# Minibinder edits against RimM

A phenylalanine on a β-strand marks the site on the bacterial ribosome maturation factor RimM where a helical, 71-residue minibinder is modelled. All structures and outcomes here are computed predictions, untested by experiment.

Target sequence: MNTADSFTIGQVTGVHGLAGNLKVWSFAESIDTFCPGRSVLLKSEDEEDGRQYKIVKATAHKKGIILFLEGVDTRELAEDLIGKKILIDRDQLPEPEEDTWYWQDLLGLNVFDHEKGFIGKITDIFPTGANDVLVVTDNKKETLVPMHKQFIESVDIKNGIVKTTLPEDY

Starting binder: SREFERRLRIFEAYLYLDPETFRKFLETLREEIRSEEDRREMYRAMKEILRRPGDKEEYERILDEIFGFLR

Folding the sequences together gives this model.
């Protein structure tokens, strides 16, 4: 299975106890993403296939979570999962609020400026505590574009296009 | 460092935004930099960028307000 239809929400970093609980580094903003009953895919980064598991329980634990998966009920079984990424289907993600987007949906999009035309693809995103900043790359040239209405005219995830209005001297 | 240089490029981008958005960026940046020495180094670099020709007096005042303390 390719990852085009799924989002990475965490990574297994270790085991917890003897009953198959997993230590997980969460990439999600809320533990609700790991809600009981949700099916997740666990796979290594280099694998095309993975195995689906149902979440039985997730508990917040300081910098991560403790996750218990159905059928993973021994330390040995849990140890086999260390290092694997945890993914969910995109359809299970809530719709983002107006004028917000998931980073995975933005990466790789083509960026076109009103004046300059094509300025590159989104290759990275940096949080700033204010507006996230898109790194837009065309060959070796990088253009930094804050996700702010002065710069961003529109974002069309379906068609893979971001339109910008960069300042004249940008 | 690459992180330092990237933060300066982001700072330059924020000079195009409104003063209140610029202020919010600087307040967060100050809190993200854990080392007082690193904060001073960043402040000096940002001040040097603002010395370039251009009417950025309000942005300099905001920068000084947020980063301008000395020990």
């Amino acid at each position: 299975m390719n990852t085009a239809d799924s989002f990475t929400i965490g990574q297994v970093t270790g085991v917890h106890g003897l009953a198959g609980n997993l230590k997980v580094w969460s990439f999600a903003e809320s533990i609700d993403t790991f809600c009981p009953g949700r099916s997740v895919l666990l796979k290594s980064e280099d694998e095309e296939d993975g195995r689906q598991y149902k979440i039985v329980k997730a508990t917040a634990h300081k910098k991560g979570i403790i996750l218990f998966l159905e059928g993973v009920d021994t330390r040995e079984l849990a140890e086999d999962l260390i290092g694997k990424k945890i993914l969910i289907d995109r359809d299970q993600l809530p719709e983002p609020e107006e004028d917000t987007w998931y980073w995975q949906d933005l990466l790789g999009l083509n960026v076109f400026d009103h004046e300059k035309g094509f300025i590159g693809k989104i290759t990275d995103i940096f949080p700033t505590g204010a507006n996230d900043v898109l790194v837009v790359t065309d060959n070796k040239k990088e253009t930094l574009v804050p996700m702010h209405k002065q710069f961003i005219e529109s974002v069309d995830i379906k068609n893979g296009i971001v339109k910008t209005t960069l300042p004249e001297d940008y | 460092s690459r992180e330092f240089e990237r933060r300066l490029r982001i700072f330059e981008a924020y000079l195009y935004l409104d003063p209140e958005t610029f202020r919010k960026f600087l307040e967060t940046l100050r809190e993200e930099i854990r080392s007082e020495e690193d904060r001073r180094e960043m402040y000096r670099a940002m001040k040097e960028i603002l010395r370039r020709p251009g009417d950025k007096e309000e942005y300099e005042r905001i920068l000084d307000e947020i980063f301008g303390f000395l020990r």

Each candidate is built on, and compared with, the running best, initially the starting binder. Edited residues always belong to the binder.

## Ile10→Tyr/Lys24→Phe

Ile10, in helix 1, rests on that phenylalanine, target Phe126, while Lys24, in helix 2, meets target Ala130. The predicted outcome for engagement of the target is a large loss. No reliable bound arrangement emerges. Either aromatic ring might crowd the interface, but their effects cannot be separated.

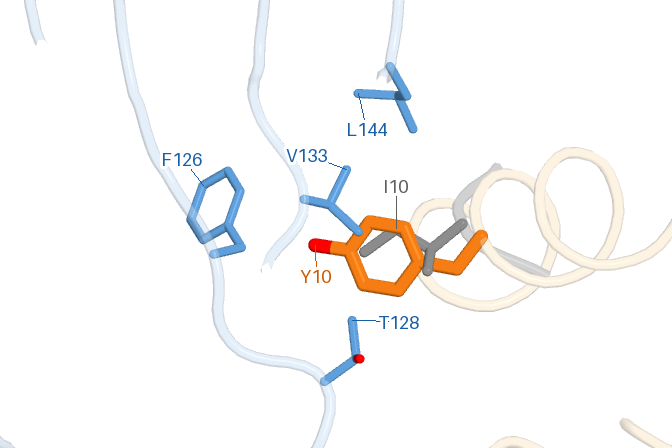
Ile10→Tyr near target Phe126, Thr128, Val133 and Leu144, with the old side chain gray, the new one orange and target residues blue. Only one of the repeated predictions is pictured each time, with dashes for its possible hydrogen bonds; some don't hold up in repeat predictions, and the text doesn't count them.

## Ile10→Val/Tyr16→Val

Ile10 contacts target Phe126. Tyr16, in helix 1, lies against target Phe151, Pro167, Asp169 and Tyr170, and its backbone hydrogen-bonds to target Gln150. The variant's modelled grip loosens sharply. Its placement becomes uncertain, plausibly because valine cannot cover the tyrosine's broad patch, although either edit could contribute.

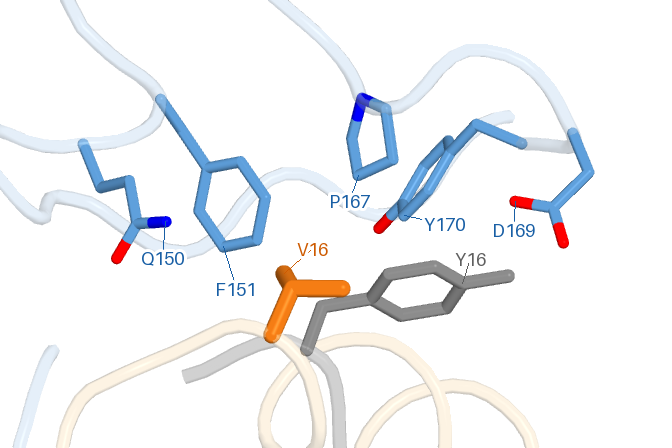
Tyr16→Val near target Gln150, Phe151, Pro167, Asp169 and Tyr170.

## Thr28→His

Thr28, in helix 2, sits against target Thr128 and Gly129. In this binder, histidine leaves predicted binding essentially unaltered. It hydrogen-bonds to the Gly129 backbone but gives up Thr128, perhaps an even trade.

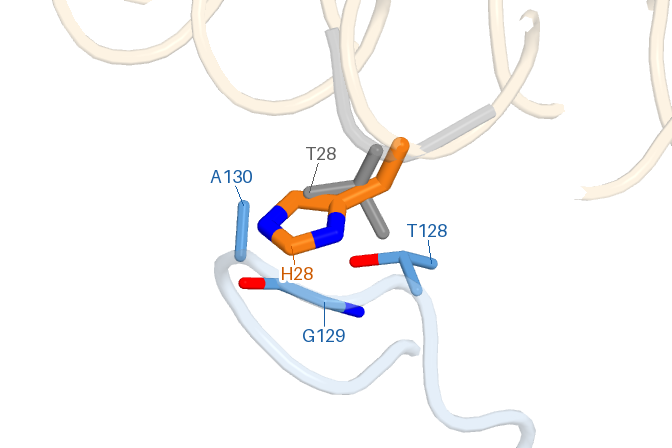
Thr28→His near target Thr128, Gly129 and Ala130.

## Ile10→Ser/Asp18→Leu

Ile10 leans on target Phe126, and Asp18, in the loop after helix 1, hydrogen-bonds to target His148. The result is a large loss in computed engagement. Both new residues only graze the target, and the hydrogen bond disappears. Binder Arg6 gains a salt bridge to target Asp124, while target Pro146 exchanges binder Leu17 for Tyr14, which stops packing on target Thr128. Neither edit can be singled out.

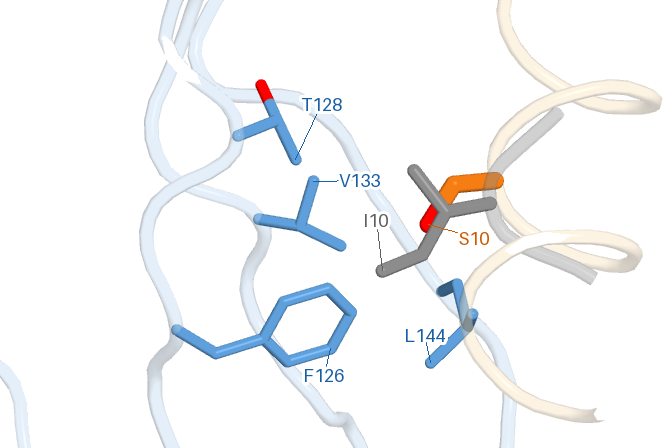
Ile10→Ser near target Phe126, Thr128, Val133 and Leu144.

## Tyr16→Met

Tyr16 spans the patch around target Phe151 and Tyr170. With methionine, the predicted grip loosens greatly. Contacts with target Phe151 and Pro167 survive, but those with Gln150, Asp169 and Tyr170 do not, and binder Tyr14 shifts its packing from target Thr128 to Pro146. A flexible hydrophobic chain seems a poor substitute for the flat ring.

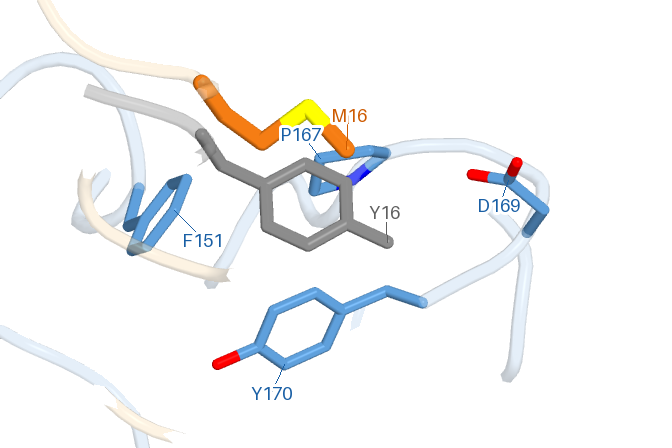
Tyr16→Met near target Phe151, Pro167, Asp169 and Tyr170.

## Phe25→Tyr

Phe25, in helix 2, rests against target Thr128. The edit makes no appreciable difference to expected binding. Tyrosine keeps the same contact, and its hydroxyl apparently adds nothing.

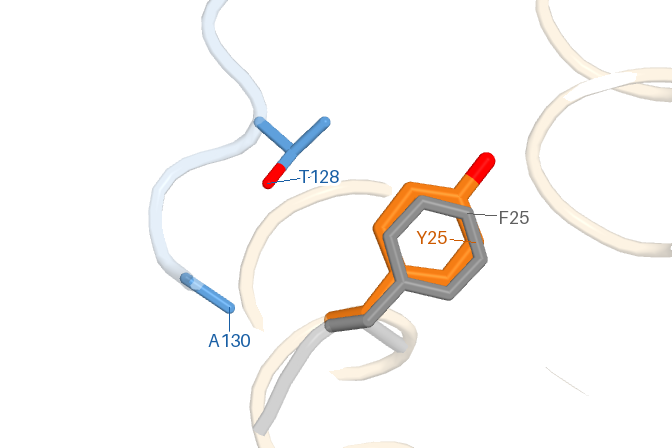
Phe25→Tyr near target Thr128 and Ala130.

## Tyr16→Ser/Thr21→Gln

Tyr16 covers the target's Phe151 patch, whereas Thr21, in helix 2, only brushes target Ala130, Asn131 and His148. Predicted engagement suffers a large loss. The binder has no dependable placement. Losing the ring is a likely cause, given the methionine result, but the glutamine may also matter.

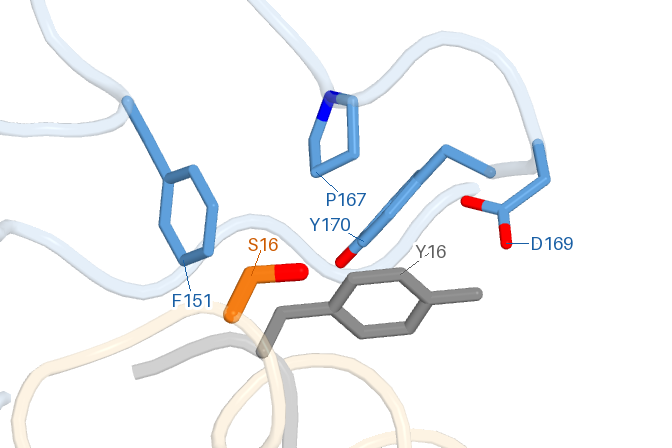
Tyr16→Ser near target Phe151, Pro167, Asp169 and Tyr170.

## Leu17→Gly

Leu17, in the loop, nestles among target Pro146, His148, Gln150 and Phe151. The glycine variant's modelled hold is far looser. No convincing complex forms, probably because glycine empties a hydrophobic contact and makes the loop more flexible.

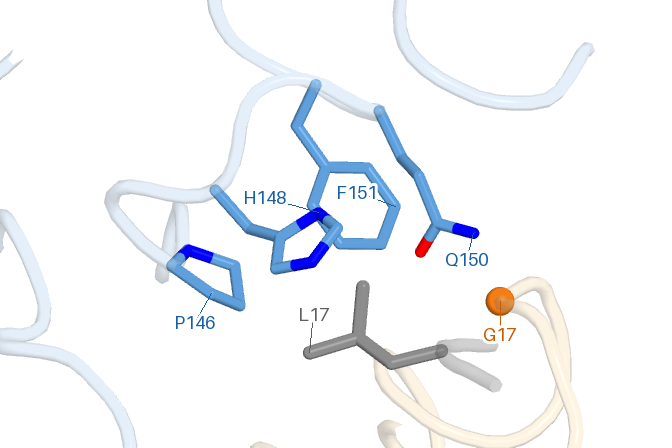
Leu17→Gly near target Pro146, His148, Gln150 and Phe151.

## Thr21→Val

Thr21 lightly touches target Ala130, Asn131 and His148. Valine does not noticeably alter predicted binding. It still skims the first two, while binder Asp18 loses its hydrogen bond to His148, suggesting that this bond contributes little.

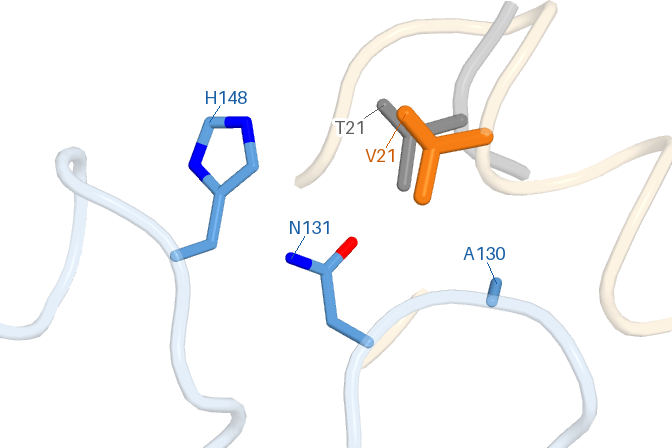
Thr21→Val near target Ala130, Asn131 and His148.

## Asp18→Pro

Asp18 reaches from the loop to hydrogen-bond with target His148. The computed outcome is an improvement, and this candidate becomes the running best. Proline packs against target His148 and Gln150. Its ring may also stiffen the loop beside binder Leu17, which the leucine tried earlier could not do.

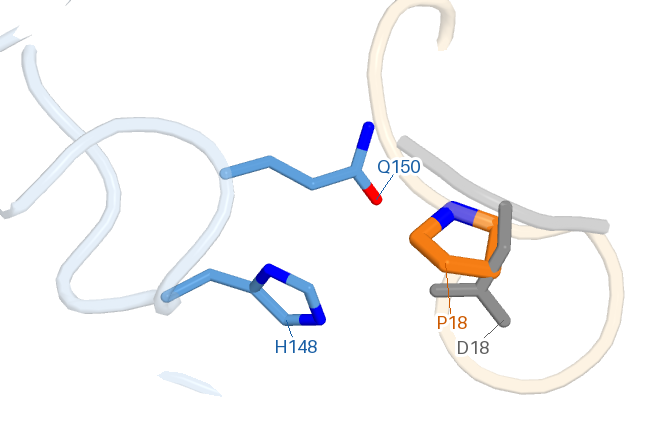
Asp18→Pro near target His148 and Gln150.

## Ala13→Ile

Ala13, in helix 1, sits against target Pro146. The isoleucine variant's predicted grip loosens. The new side chain touches target Leu144, Pro146 and Tyr170, yet its branched bulk may hinder close seating of the helix.

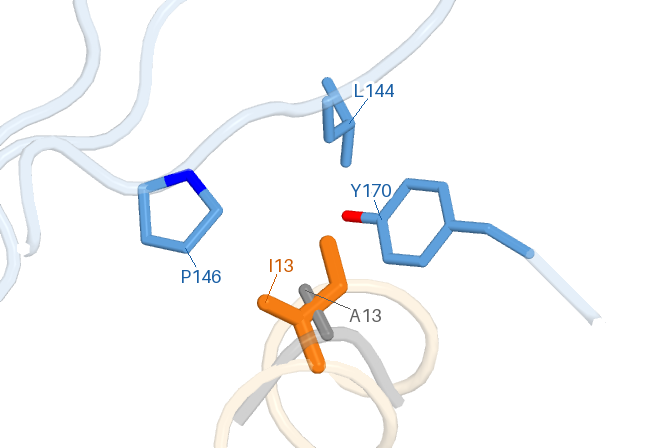
Ala13→Ile near target Leu144, Pro146 and Tyr170.

## Ala13→Trp

Ala13 offers target Pro146 only a methyl group. In this binder, tryptophan greatly reduces predicted binding. The model finds no trustworthy arrangement. Together with isoleucine, this suggests a tight space that penalizes bulk.

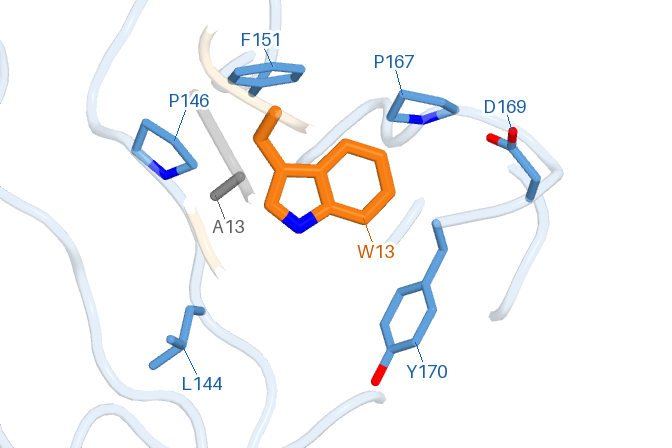
Ala13→Trp near target Leu144, Pro146, Phe151, Pro167, Asp169 and Tyr170.

## Ile10→Thr

In the running best, Ile10 only grazes target Phe126, Thr128, Val133 and Leu144. Modelled engagement improves, and threonine is carried forward with Pro18. The same faint contacts persist, so they do not explain the gain. The earlier losses involving this position all included a second edit and do not establish a need for isoleucine.

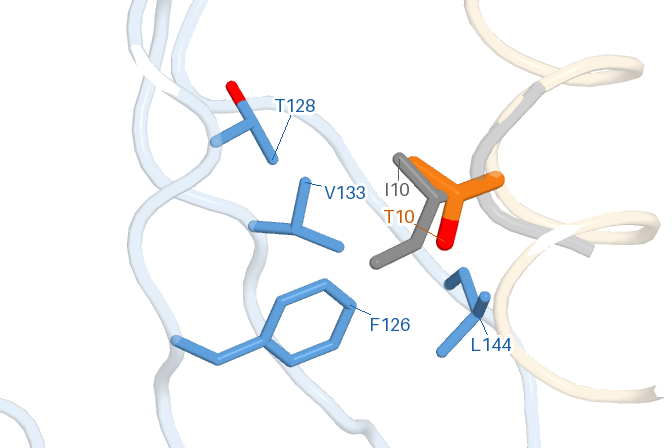
Ile10→Thr near target Phe126, Thr128, Val133 and Leu144.

## Tyr16→Leu

Tyr16 now packs against target Phe151, Pro167 and Tyr170 and hydrogen-bonds to Asp169. With leucine, the expected grip slackens. It retains Phe151 and Tyr170 and makes a backbone hydrogen bond to target Gln150, but misses Pro167 and Asp169. Binder Ala13 also loses Tyr170, while Tyr14 gains target Pro146. As with methionine, hydrophobicity alone seems unable to replace tyrosine's reach and polar tip.

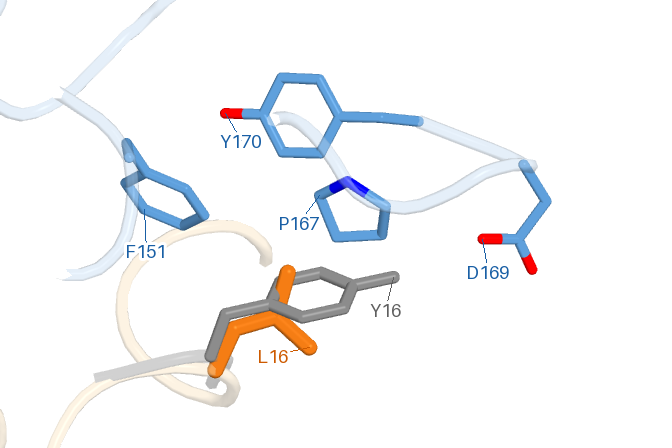
Tyr16→Leu near target Phe151, Pro167, Asp169 and Tyr170.

## Tyr14→Arg

Tyr14, in helix 1, packs against target Thr128 and Ala130 and hydrogen-bonds to Thr128 and the Asn131 backbone. Arginine cuts predicted binding severely. The binder's position becomes uncertain. Although arginine can donate hydrogen bonds, its charged, flexible chain probably cannot reproduce the ring's fit against this uncharged loop.

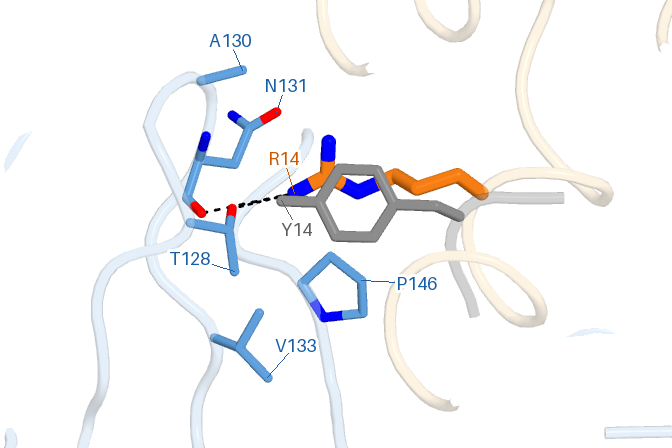
Tyr14→Arg near target Thr128, Ala130, Asn131, Val133 and Pro146.

## Ile66→Val

Ile66, in helix 4, has no consistent target contact. The computed outcome is essentially no change. Valine also stays clear of the target, and the helix apparently tolerates one fewer carbon.

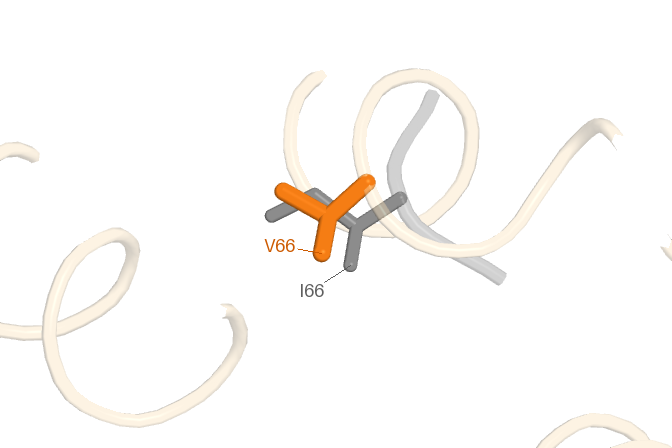
Ile66→Val, with no target residue close enough to draw.

## Pro53→Leu/Ile66→Val

Neither Pro53, in a loop, nor Ile66 makes lasting contact with the target. The variant's predicted grip neither tightens nor loosens appreciably. Both replacements remain off the interface, which probably accounts for the tolerance.

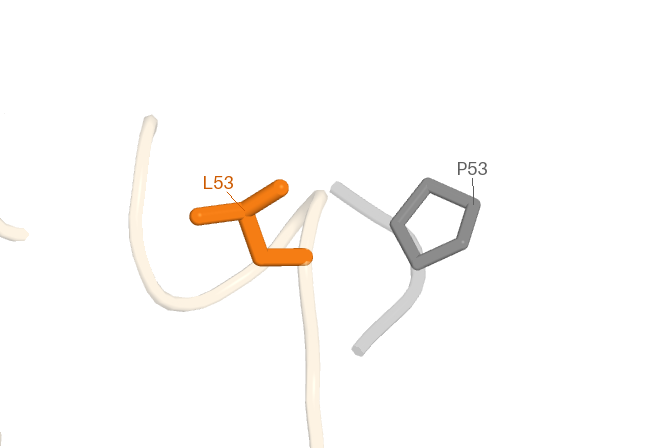
Pro53→Leu, with no target residue close enough to draw.

## Thr28→Gly/Gly68→Ala

Thr28 lies against target Thr128 and Gly129, while Gly68, in a loop near the C-terminus, has no steady partner on the target. Together, the edits boost predicted binding and give a new running best. Gly28 only brushes Gly129, and Ala68 stays off the interface. Binder Tyr14 gains a hydrogen bond to target Asn131 and trades packing on Thr128 for Pro146. Removing the threonine side chain may let the target loop settle differently, but neither edit is tested alone.

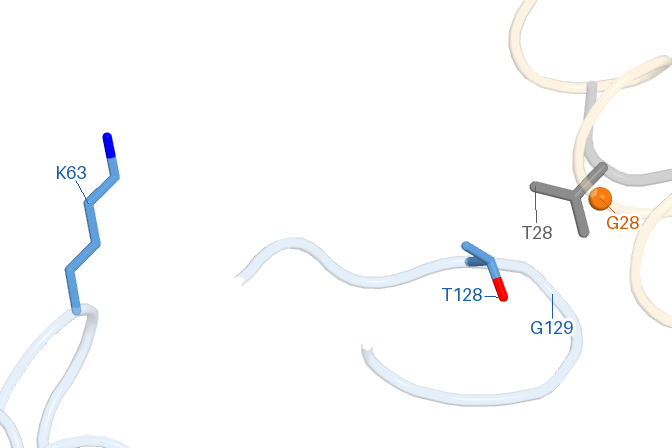
Thr28→Gly near target Lys63, Thr128 and Gly129.

## Final design

The overall best carries Ile10→Thr/Asp18→Pro/Thr28→Gly/Gly68→Ala. It is predicted to bind far better than the starting binder, with a confidently modelled interface.

Final binder: SREFERRLRTFEAYLYLPPETFRKFLEGLREEIRSEEDRREMYRAMKEILRRPGDKEEYERILDEIFAFLR

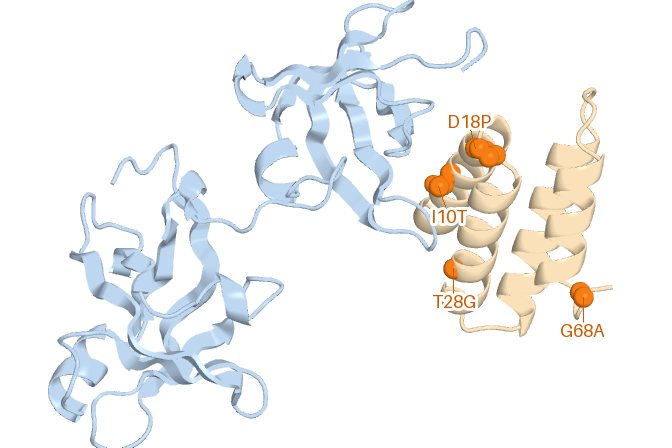
The final complex, with the target pale blue, the binder pale orange and side chains that differ from the start as orange spheres.

## What the predictions favor

Helix 1 and the following loop carry the interface. The predictions favor tyrosine at binder position 14, pairing ring packing with hydrogen bonds to target Thr128 and Asn131, and at 16, covering target Phe151, Pro167 and Tyr170 and bonding to Asp169. They also favor a small residue at 13 against target Pro146, hydrophobic leucine at 17, and proline at 18 against target His148 and Gln150. Threonine is preferred to isoleucine at 10, while glycine at 28 is supported only together with alanine at 68.

Binder Arg6 and Arg9 supply modelled salt bridges, both to target Glu142 and Arg6 also to Asp124, and they pack on target Phe126 and Leu144, respectively. Neither is varied, so their importance is untested. Positions 21, 25, 53 and 66 tolerate the replacements tried.

The predictions argue against bulk at 13, stripping the side chain from 17, and exchanging either interface tyrosine for the non-aromatic residues tried.